Q: What surface does the nanobody cover on its target, the large ribosomal subunit protein uL18 from Mycoplasmoidaceae?

Target sequence, possibly a single domain: MKRINFSRAKQRALRAKRLHVKIRNLQLAANKPVLVITKTNAHIWAQLICYNKNITLASSSSVQLDLQNGNKDNARLVGVDIAKKALAQGFKQVIFNKNGAKYHGRIKALADAAREAGLEF

Starting nanobody: DVQLVESGGGLVQPGGSLRLSCAASESISGFYLLAWYRQGPGEQRELVAVIASSGGKLYADSVKGRFTISRDNAKNMVYLLMSNLRPEDTAVYYCNRLQGGPWGQGTQVTVSS

Co-folded model of the target and the binder:
Amino acid sequence: MKRINFSRAKQRALRAKRLHVKIRNLQLAANKPVLVITKTNAHIWAQLICYNKNITLASSSSVQLDLQNGNKDNARLVGVDIAKKALAQGFKQVIFNKNGAKYHGRIKALADAAREAGLEF
Amino acid sequence: DVQLVESGGGLVQPGGSLRLSCAASESISGFYLLAWYRQGPGEQRELVAVIASSGGKLYADSVKGRFTISRDNAKNMVYLLMSNLRPEDTAVYYCNRLQGGPWGQGTQVTVSS
Repeated sequence: MKRINFSRAKQRALRAKRLHVKIRNLQLAANKPVLVITKTNAHIWAQLICYNKNITLASSSSVQLDLQNGNKDNARLVGVDIAKKALAQGFKQVIFNKNGAKYHGRIKALADAAREAGLEF
Repeated sequence: DVQLVESGGGLVQPGGSLRLSCAASESISGFYLLAWYRQGPGEQRELVAVIASSGGKLYADSVKGRFTISRDNAKNMVYLLMSNLRPEDTAVYYCNRLQGGPWGQGTQVTVSS
């Protein structure tokens, strides 16, 4: 029987898909929007998503804010911005989804700043 | 606790400019986020601008393009350059760390014809 080798990218995609389904189910059960963070080497993005209605409630990014890059300090600014937008729409409690990334560095900086700005998760 | 003292407010005509200053009682070089807030008559205090330690900036939509936040870590100062002022910019302006702390007395800005 011949073994099938999956690429690292395919394995990451399968893991991310399973995590997405799990978080969606948690959001539906808790009736809270989900704060989804995505990053690249160059930039960082935050989206507030309501899976009950299949809509994005708010978004922010180091690109949207015209920042030079998505380093830790700029990630903090993105965290402040997404929290401000969420609170303006009456969403204080959210589910945090780091989209399979580790909770440290730029993601931690974003999350800490979002909490300091009033978001709960 | 760091103390932050605001100054530079005053009476100005619409379209005018002011520069607000915020002096810190100790070094600000370790503070990742510093901000200006304002509170208009009968309104809640709102975030106006934020500056990160690396120089990145965030503005409220109502002031973007008109206000500029800056910081000088060597002098322990935070500034807000306000241009093209409007009557709705009338407020007491405060500086603070983003996480909040003891508020200073603020500095009154009044924009009136």

A: A mostly helical patch, where the target's Leu65, Leu77 and Val80 offer nonpolar surface among the charged Asp73, Arg76, Asp81 and Glu116. All structures and changes in binding here are computed, not measured. Numbering runs sequentially along each chain, not by an antibody scheme.

Q: The first design changes the nanobody's phenylalanine 31 to methionine, tyrosine 32 to histidine and lysine 57 to arginine. What happens?

A: In CDR1, Phe31 has no steady contact and Tyr32 lies against the target's Arg76; in CDR2, Lys57 grazes its Leu67 and Leu77. Predicted binding is greatly improved, and all three mutations enter the running best. Met31 still has no steady partner, His32 rests on Arg76, and Arg57 brushes Leu77. Such similar contacts neither explain the gain nor single out a mutation.

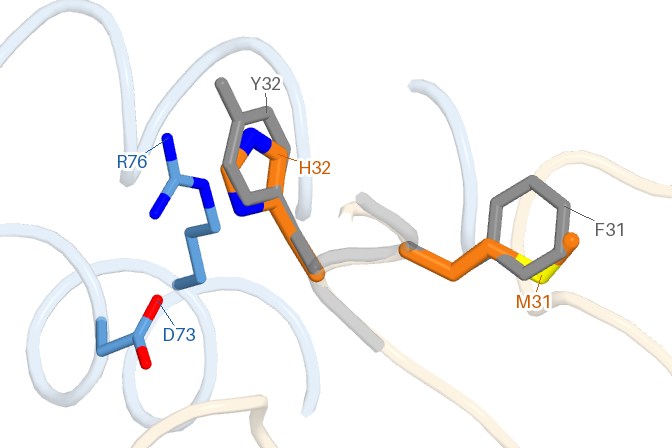
Tyrosine 32 to histidine and phenylalanine 31 to methionine near the target's Asp73 and Arg76, with old side chains gray, new ones orange and target residues blue. The close-ups each come from a single predicted structure, whose polar contacts are dashed; the text counts only contacts that most of the models share.

Q: What about histidine 32 to proline, leucine 33 to tyrosine and serine 53 to arginine?

A: His32 and Leu33 both lean on the target's Arg76, and Ser53 hydrogen-bonds to its Asp73. The design ranks far lower and is dropped. No reliable binding arrangement emerges. Proline may distort CDR1, or the larger side chains may crowd the interface.

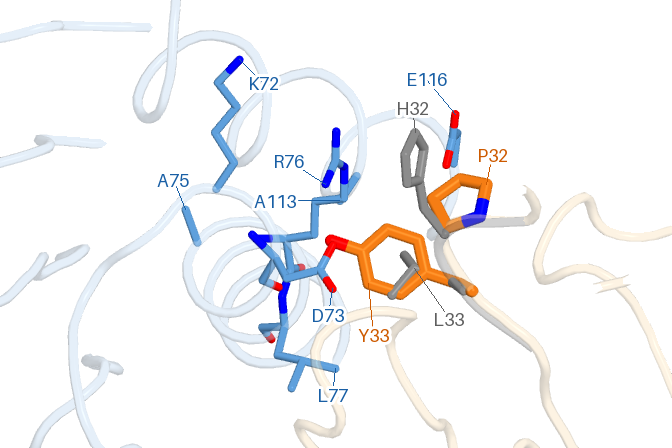
Leucine 33 to tyrosine and histidine 32 to proline, overlaid on the earlier pose, near the target's Asp73, Arg76 and Leu77.

Q: And serine 53 to glutamate alone?

A: This replaces the serine that bonds to the target's Asp73. Predicted binding is improved, so Glu53 joins the running best. A backbone hydrogen bond now links it to Asp73, and the nanobody's His32 gains a hydrogen bond to Arg76. An acid beside an acid is an unlikely match, so the benefit may come indirectly, from how the loops settle.

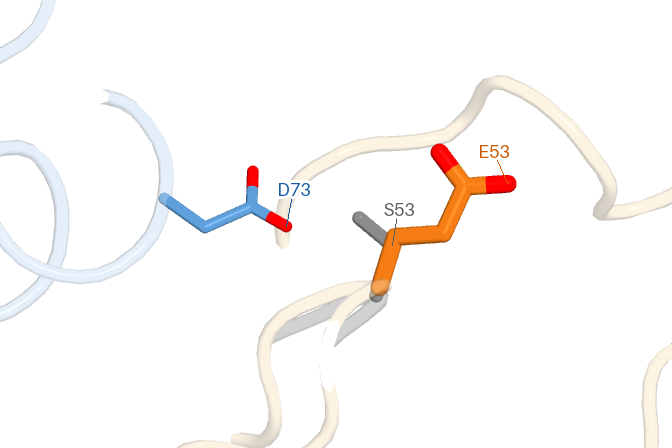
Serine 53 to glutamate beside the target's Asp73.

Q: In CDR3, what does leucine 98 to lysine do?

A: Leu98 sits against the target's Val80 and Glu116. Predicted binding is essentially unchanged, and leucine stays. The lysine only skims Glu116, and the nanobody's Glu53 loses its backbone bond to Asp73. Attraction between opposite charges may offset the lost packing, though no salt bridge appears.

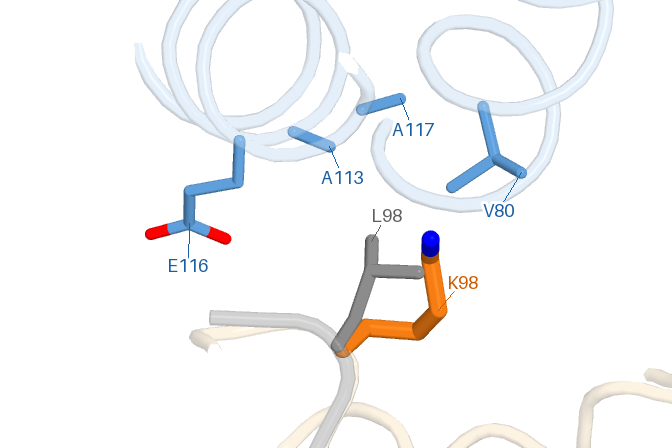
Leucine 98 to lysine near the target's Val80 and Glu116.

Q: Next come histidine 32 to tryptophan, serine 54 to asparagine and tyrosine 59 to glutamate. How do they fare?

A: His32 bonds to and rests on the target's Arg76, Ser54 holds Asp73 through backbone and side-chain hydrogen bonds, and Tyr59 grazes Lys84. Predicted binding is sharply reduced, and none is kept. The model cannot place the nanobody with confidence. Disturbing the bonds to Arg76 and Asp73 together is a plausible cause.

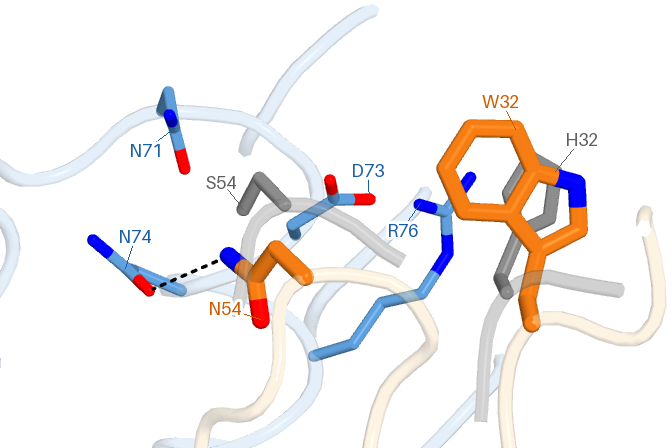
Serine 54 to asparagine and histidine 32 to tryptophan near the target's Asp73, Asn74 and Arg76.

Q: What follows from glycine 56 to serine?

A: Gly56, in CDR2, lightly touches the target's Leu67, Asn74 and Leu77. This design ranks higher and becomes the running best. Ser56 hydrogen-bonds to Asn74, although the nanobody's Ala52 loses its packing against Leu77. A small hydroxyl side chain seems to gain a polar partner while needing little room.

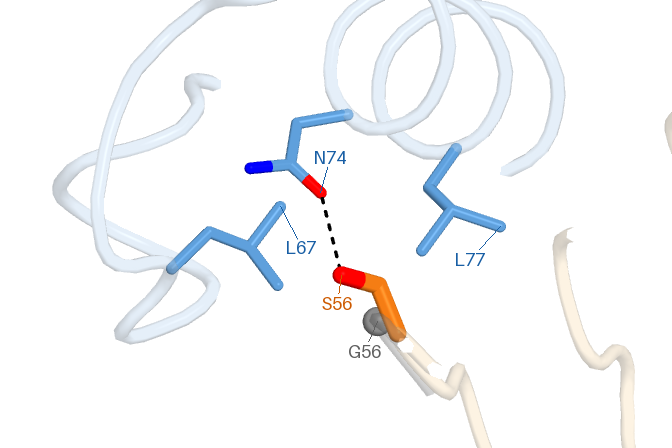
Glycine 56 to serine among the target's Leu67, Asn74 and Leu77.

Q: How about leucine 33 to phenylalanine, serine 54 to valine and glutamine 99 to methionine?

A: Leu33 packs against the target's Arg76, Ser54 bonds to Asp73, and Gln99 in CDR3 lies on Glu116. The combination ranks far lower and is set aside. Its placement is uncertain. Valine lacks a hydroxyl to offer Asp73, which may matter, but the other mutations could share the blame.

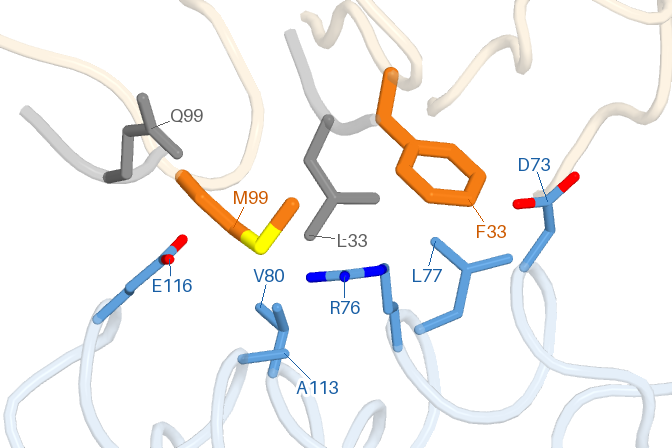
Leucine 33 to phenylalanine and glutamine 99 to methionine near the target's Arg76 and Glu116.

Q: And leucine 33 to arginine, serine 56 to threonine and tyrosine 59 to tryptophan?

A: The original residues respectively rest on the target's Arg76, bond to Asn74 and brush Lys84. Predicted binding is heavily reduced, so the running best stands. No dependable complex is modelled. Arginine beside Arg76 could be repelled, and threonine's extra methyl may not fit, but neither is tested alone.

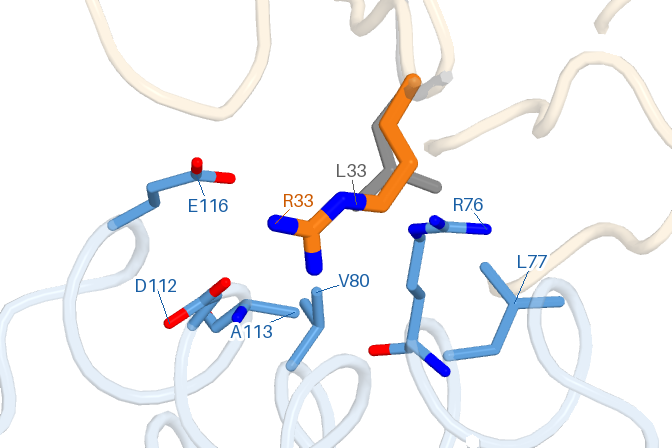
Leucine 33 to arginine, overlaid on the earlier pose, near the target's Arg76, Leu77 and Glu116.

Q: What does serine 56 to arginine do by itself?

A: Ser56 supplies the hydrogen bond to the target's Asn74. With arginine the design ranks far lower, and serine remains. The nanobody has no trustworthy position. A site that accommodates glycine and serine may lack room for a long, charged side chain.

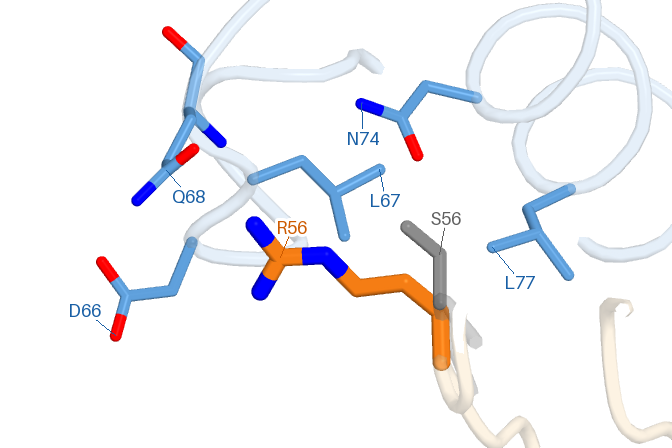
Serine 56 to arginine near the target's Leu67, Asn74 and Leu77.

Q: What of serine 29 to alanine, histidine 32 to aspartate and glutamate 53 to lysine?

A: Ser29 has no lasting contact, His32 bonds to the target's Arg76, and Glu53 by now only grazes Asp73. Predicted binding is greatly reduced, and the mutations are discarded. The docking is unresolved, even though Asp32 and Lys53 would each face an opposite charge. Matching charges on paper is apparently not enough.

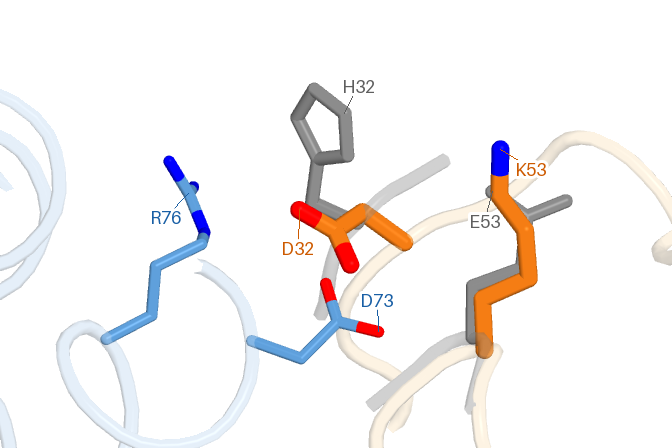
Histidine 32 to aspartate and glutamate 53 to lysine near the target's Asp73 and Arg76.

Q: How does serine 56 to glutamate compare?

A: Again the serine bonded to the target's Asn74 is replaced. This ranks far below the running best and is not adopted. No convincing pose results. Since side chains of either charge fare badly here, size is a likelier problem than the sign of the charge.

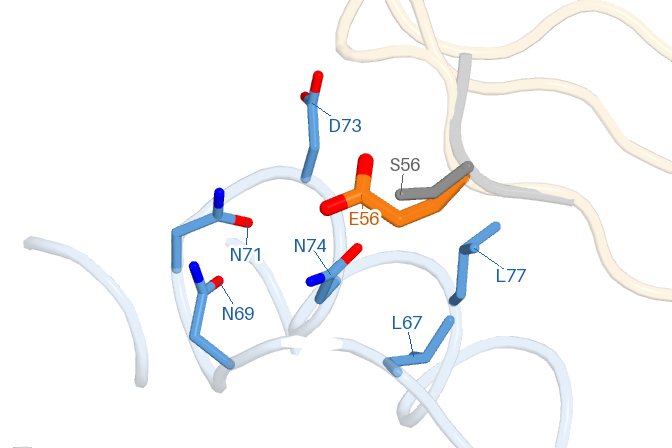
Serine 56 to glutamate, overlaid on the earlier pose, near the target's Leu67, Asp73 and Asn74.

Q: Then what about leucine 33 to threonine, glutamate 53 to aspartate and arginine 57 to glutamine?

A: Leu33 lies on the target's Arg76, while Glu53 skims Asp73 and Arg57 skims Leu67 and Leu77. Predicted binding is much reduced, and nothing carries forward. The arrangement is too uncertain to read contacts from. All three side chains get shorter, so lost packing is one possibility.

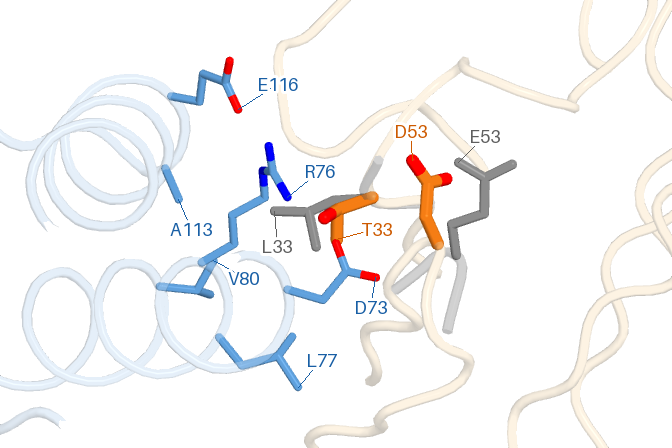
Leucine 33 to threonine and glutamate 53 to aspartate, overlaid on the earlier pose, near the target's Asp73 and Arg76.

Q: What happens with leucine 58 to glycine?

A: Leu58, in CDR2, nestles against the target's Leu65, Val80 and Asp81. The design ranks far lower, so leucine is retained. The model finds no assured fit. Removing the side chain probably leaves a nonpolar patch uncovered and may also loosen the backbone.

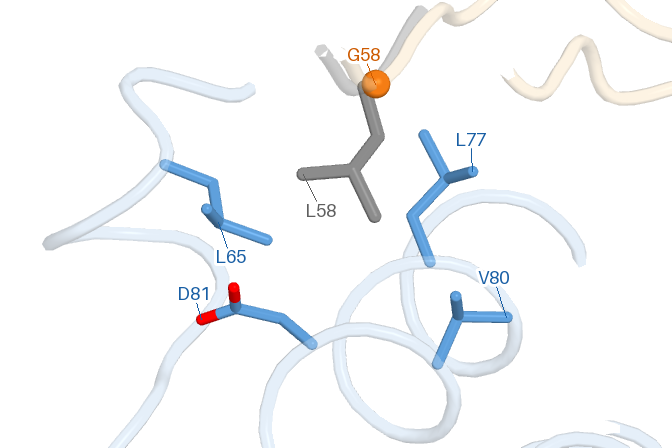
Leucine 58 to glycine near the target's Leu65, Val80 and Asp81.

Q: And histidine 32 to leucine?

A: His32 both packs against the target's Arg76 and hydrogen-bonds to it. Predicted binding is reduced, and histidine stays. Leu32 keeps the packing, but its side chain cannot hydrogen-bond, which suggests that histidine's polar ring adds something beyond bulk.

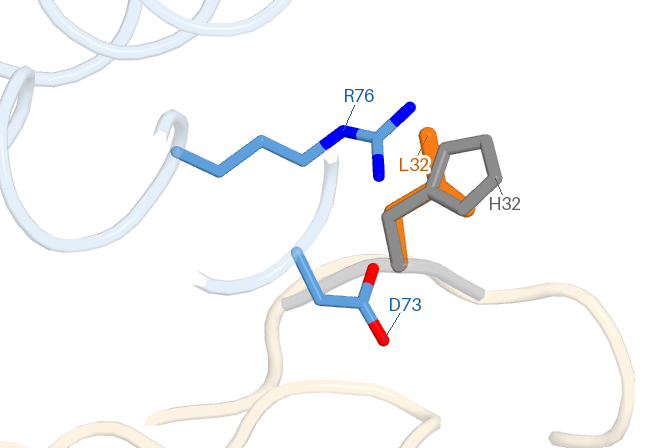
Histidine 32 to leucine beside the target's Asp73 and Arg76.

Q: What is the effect of valine 50 to alanine?

A: Val50, in CDR2, presses on the target's Leu77. The alanine design ranks much lower and is left behind. Ala50 hardly reaches Leu77, and the nanobody's His32 loses its bond to Arg76. Valine's nonpolar bulk probably fills space and helps seat the rest of the interface.

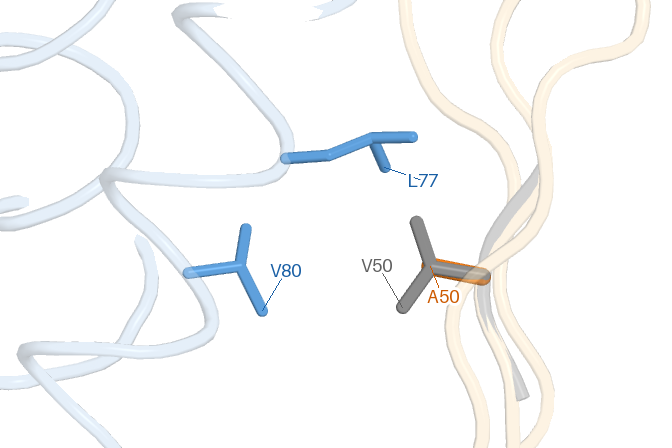
Valine 50 to alanine near the target's Leu77 and Val80.

Q: How does glutamate 53 to tyrosine turn out?

A: Glu53 has only a glancing contact with the target's Asp73. Predicted binding is strongly reduced, so glutamate is kept. Tyr53 makes a backbone hydrogen bond to Asp73, yet His32 loses its bond to Arg76. That bond also appears when glutamate replaces serine, so position 53 may act through its influence on CDR1.

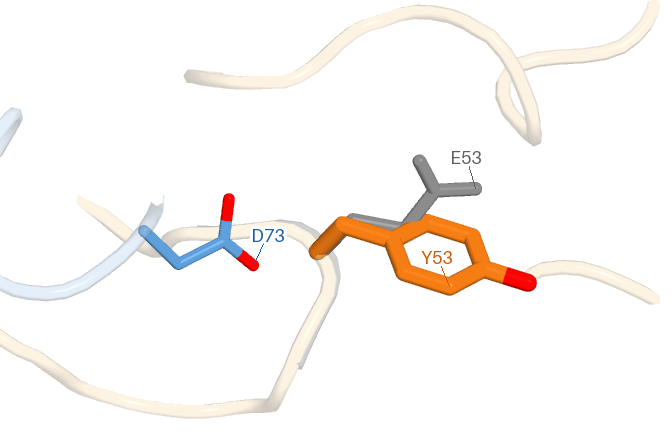
Glutamate 53 to tyrosine beside the target's Asp73.

Q: What about leucine 33 to aspartate alone?

A: Leu33 rests against the target's Arg76. The design ranks far lower, and leucine remains. No credible complex emerges, despite the opposite charges. The position probably needs nonpolar packing, and burying a carboxylate would be costly.

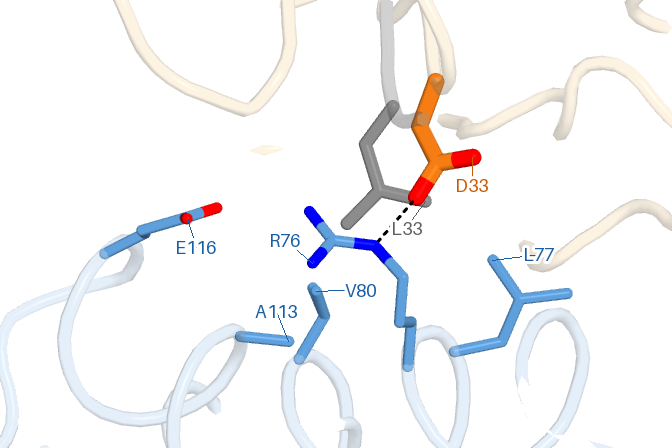
Leucine 33 to aspartate near the target's Arg76, Leu77 and Val80.

Q: And leucine 33 to tyrosine, arginine 57 to phenylalanine and glutamine 99 to histidine?

A: Leu33 contacts the target's Arg76, Arg57 brushes Leu67 and Leu77, and Gln99 lies against Glu116. Predicted binding is steeply reduced, leaving the running best as it is. The pose is unreliable. Every design with a ring at position 33 fares badly, hinting at crowding, but each also carries other mutations.

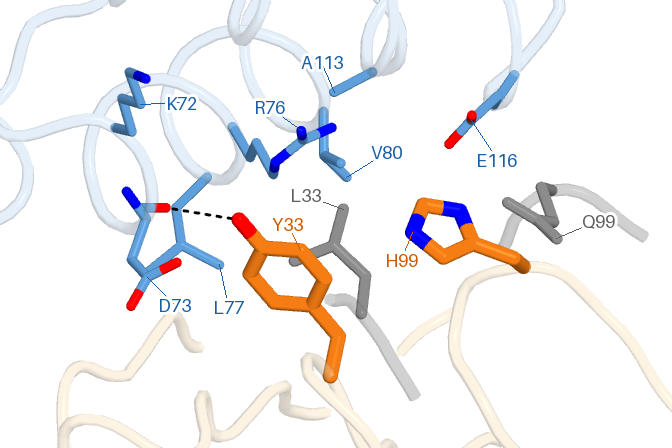
Leucine 33 to tyrosine and glutamine 99 to histidine near the target's Arg76 and Glu116.

Q: Which design is best overall?

A: The one carrying Met31, His32, Glu53, Ser56 and Arg57. It ranks far higher than the start, and its interface is confidently predicted.

Final sequence: DVQLVESGGGLVQPGGSLRLSCAASESISGMHLLAWYRQGPGEQRELVAVIAESGSRLYADSVKGRFTISRDNAKNMVYLLMSNLRPEDTAVYYCNRLQGGPWGQGTQVTVSS

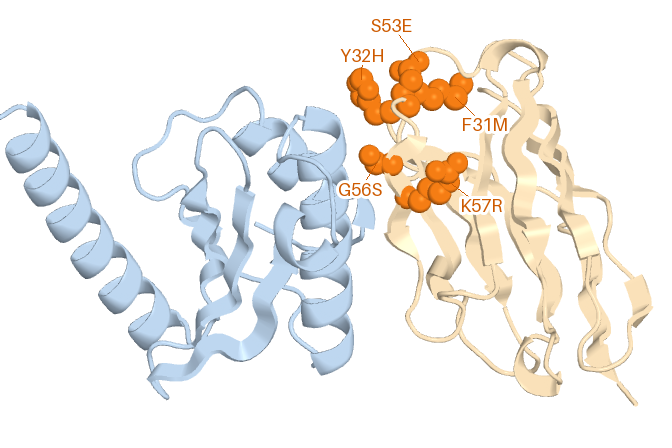
The whole final complex, with the target pale blue, the nanobody pale orange and side chains that differ from the start as orange spheres.

Q: What does this target want from a binder?

A: The predictions favor nonpolar packing bordered by compact hydrogen-bonding side chains. The nanobody's Val50 covers the target's Leu77, its Leu58 covers Leu65, Val80 and Asp81, and its Leu33 lies along Arg76. His32 both packs against and bonds to Arg76, Ser56 bonds to Asn74, and Ser54, supported by Ala52, holds Asp73, though Ser54 is never changed alone. Glutamate is preferred at 53, perhaps indirectly. Leu98 and Gln99 meet the target's Glu116, with lysine tolerated at 98.

The predictions argue against shrinking positions 50 or 58, long charged side chains at 56, leucine at 32, aspartate at 33 and tyrosine at 53. They also caution against adding a charge simply because its opposite lies nearby on the target.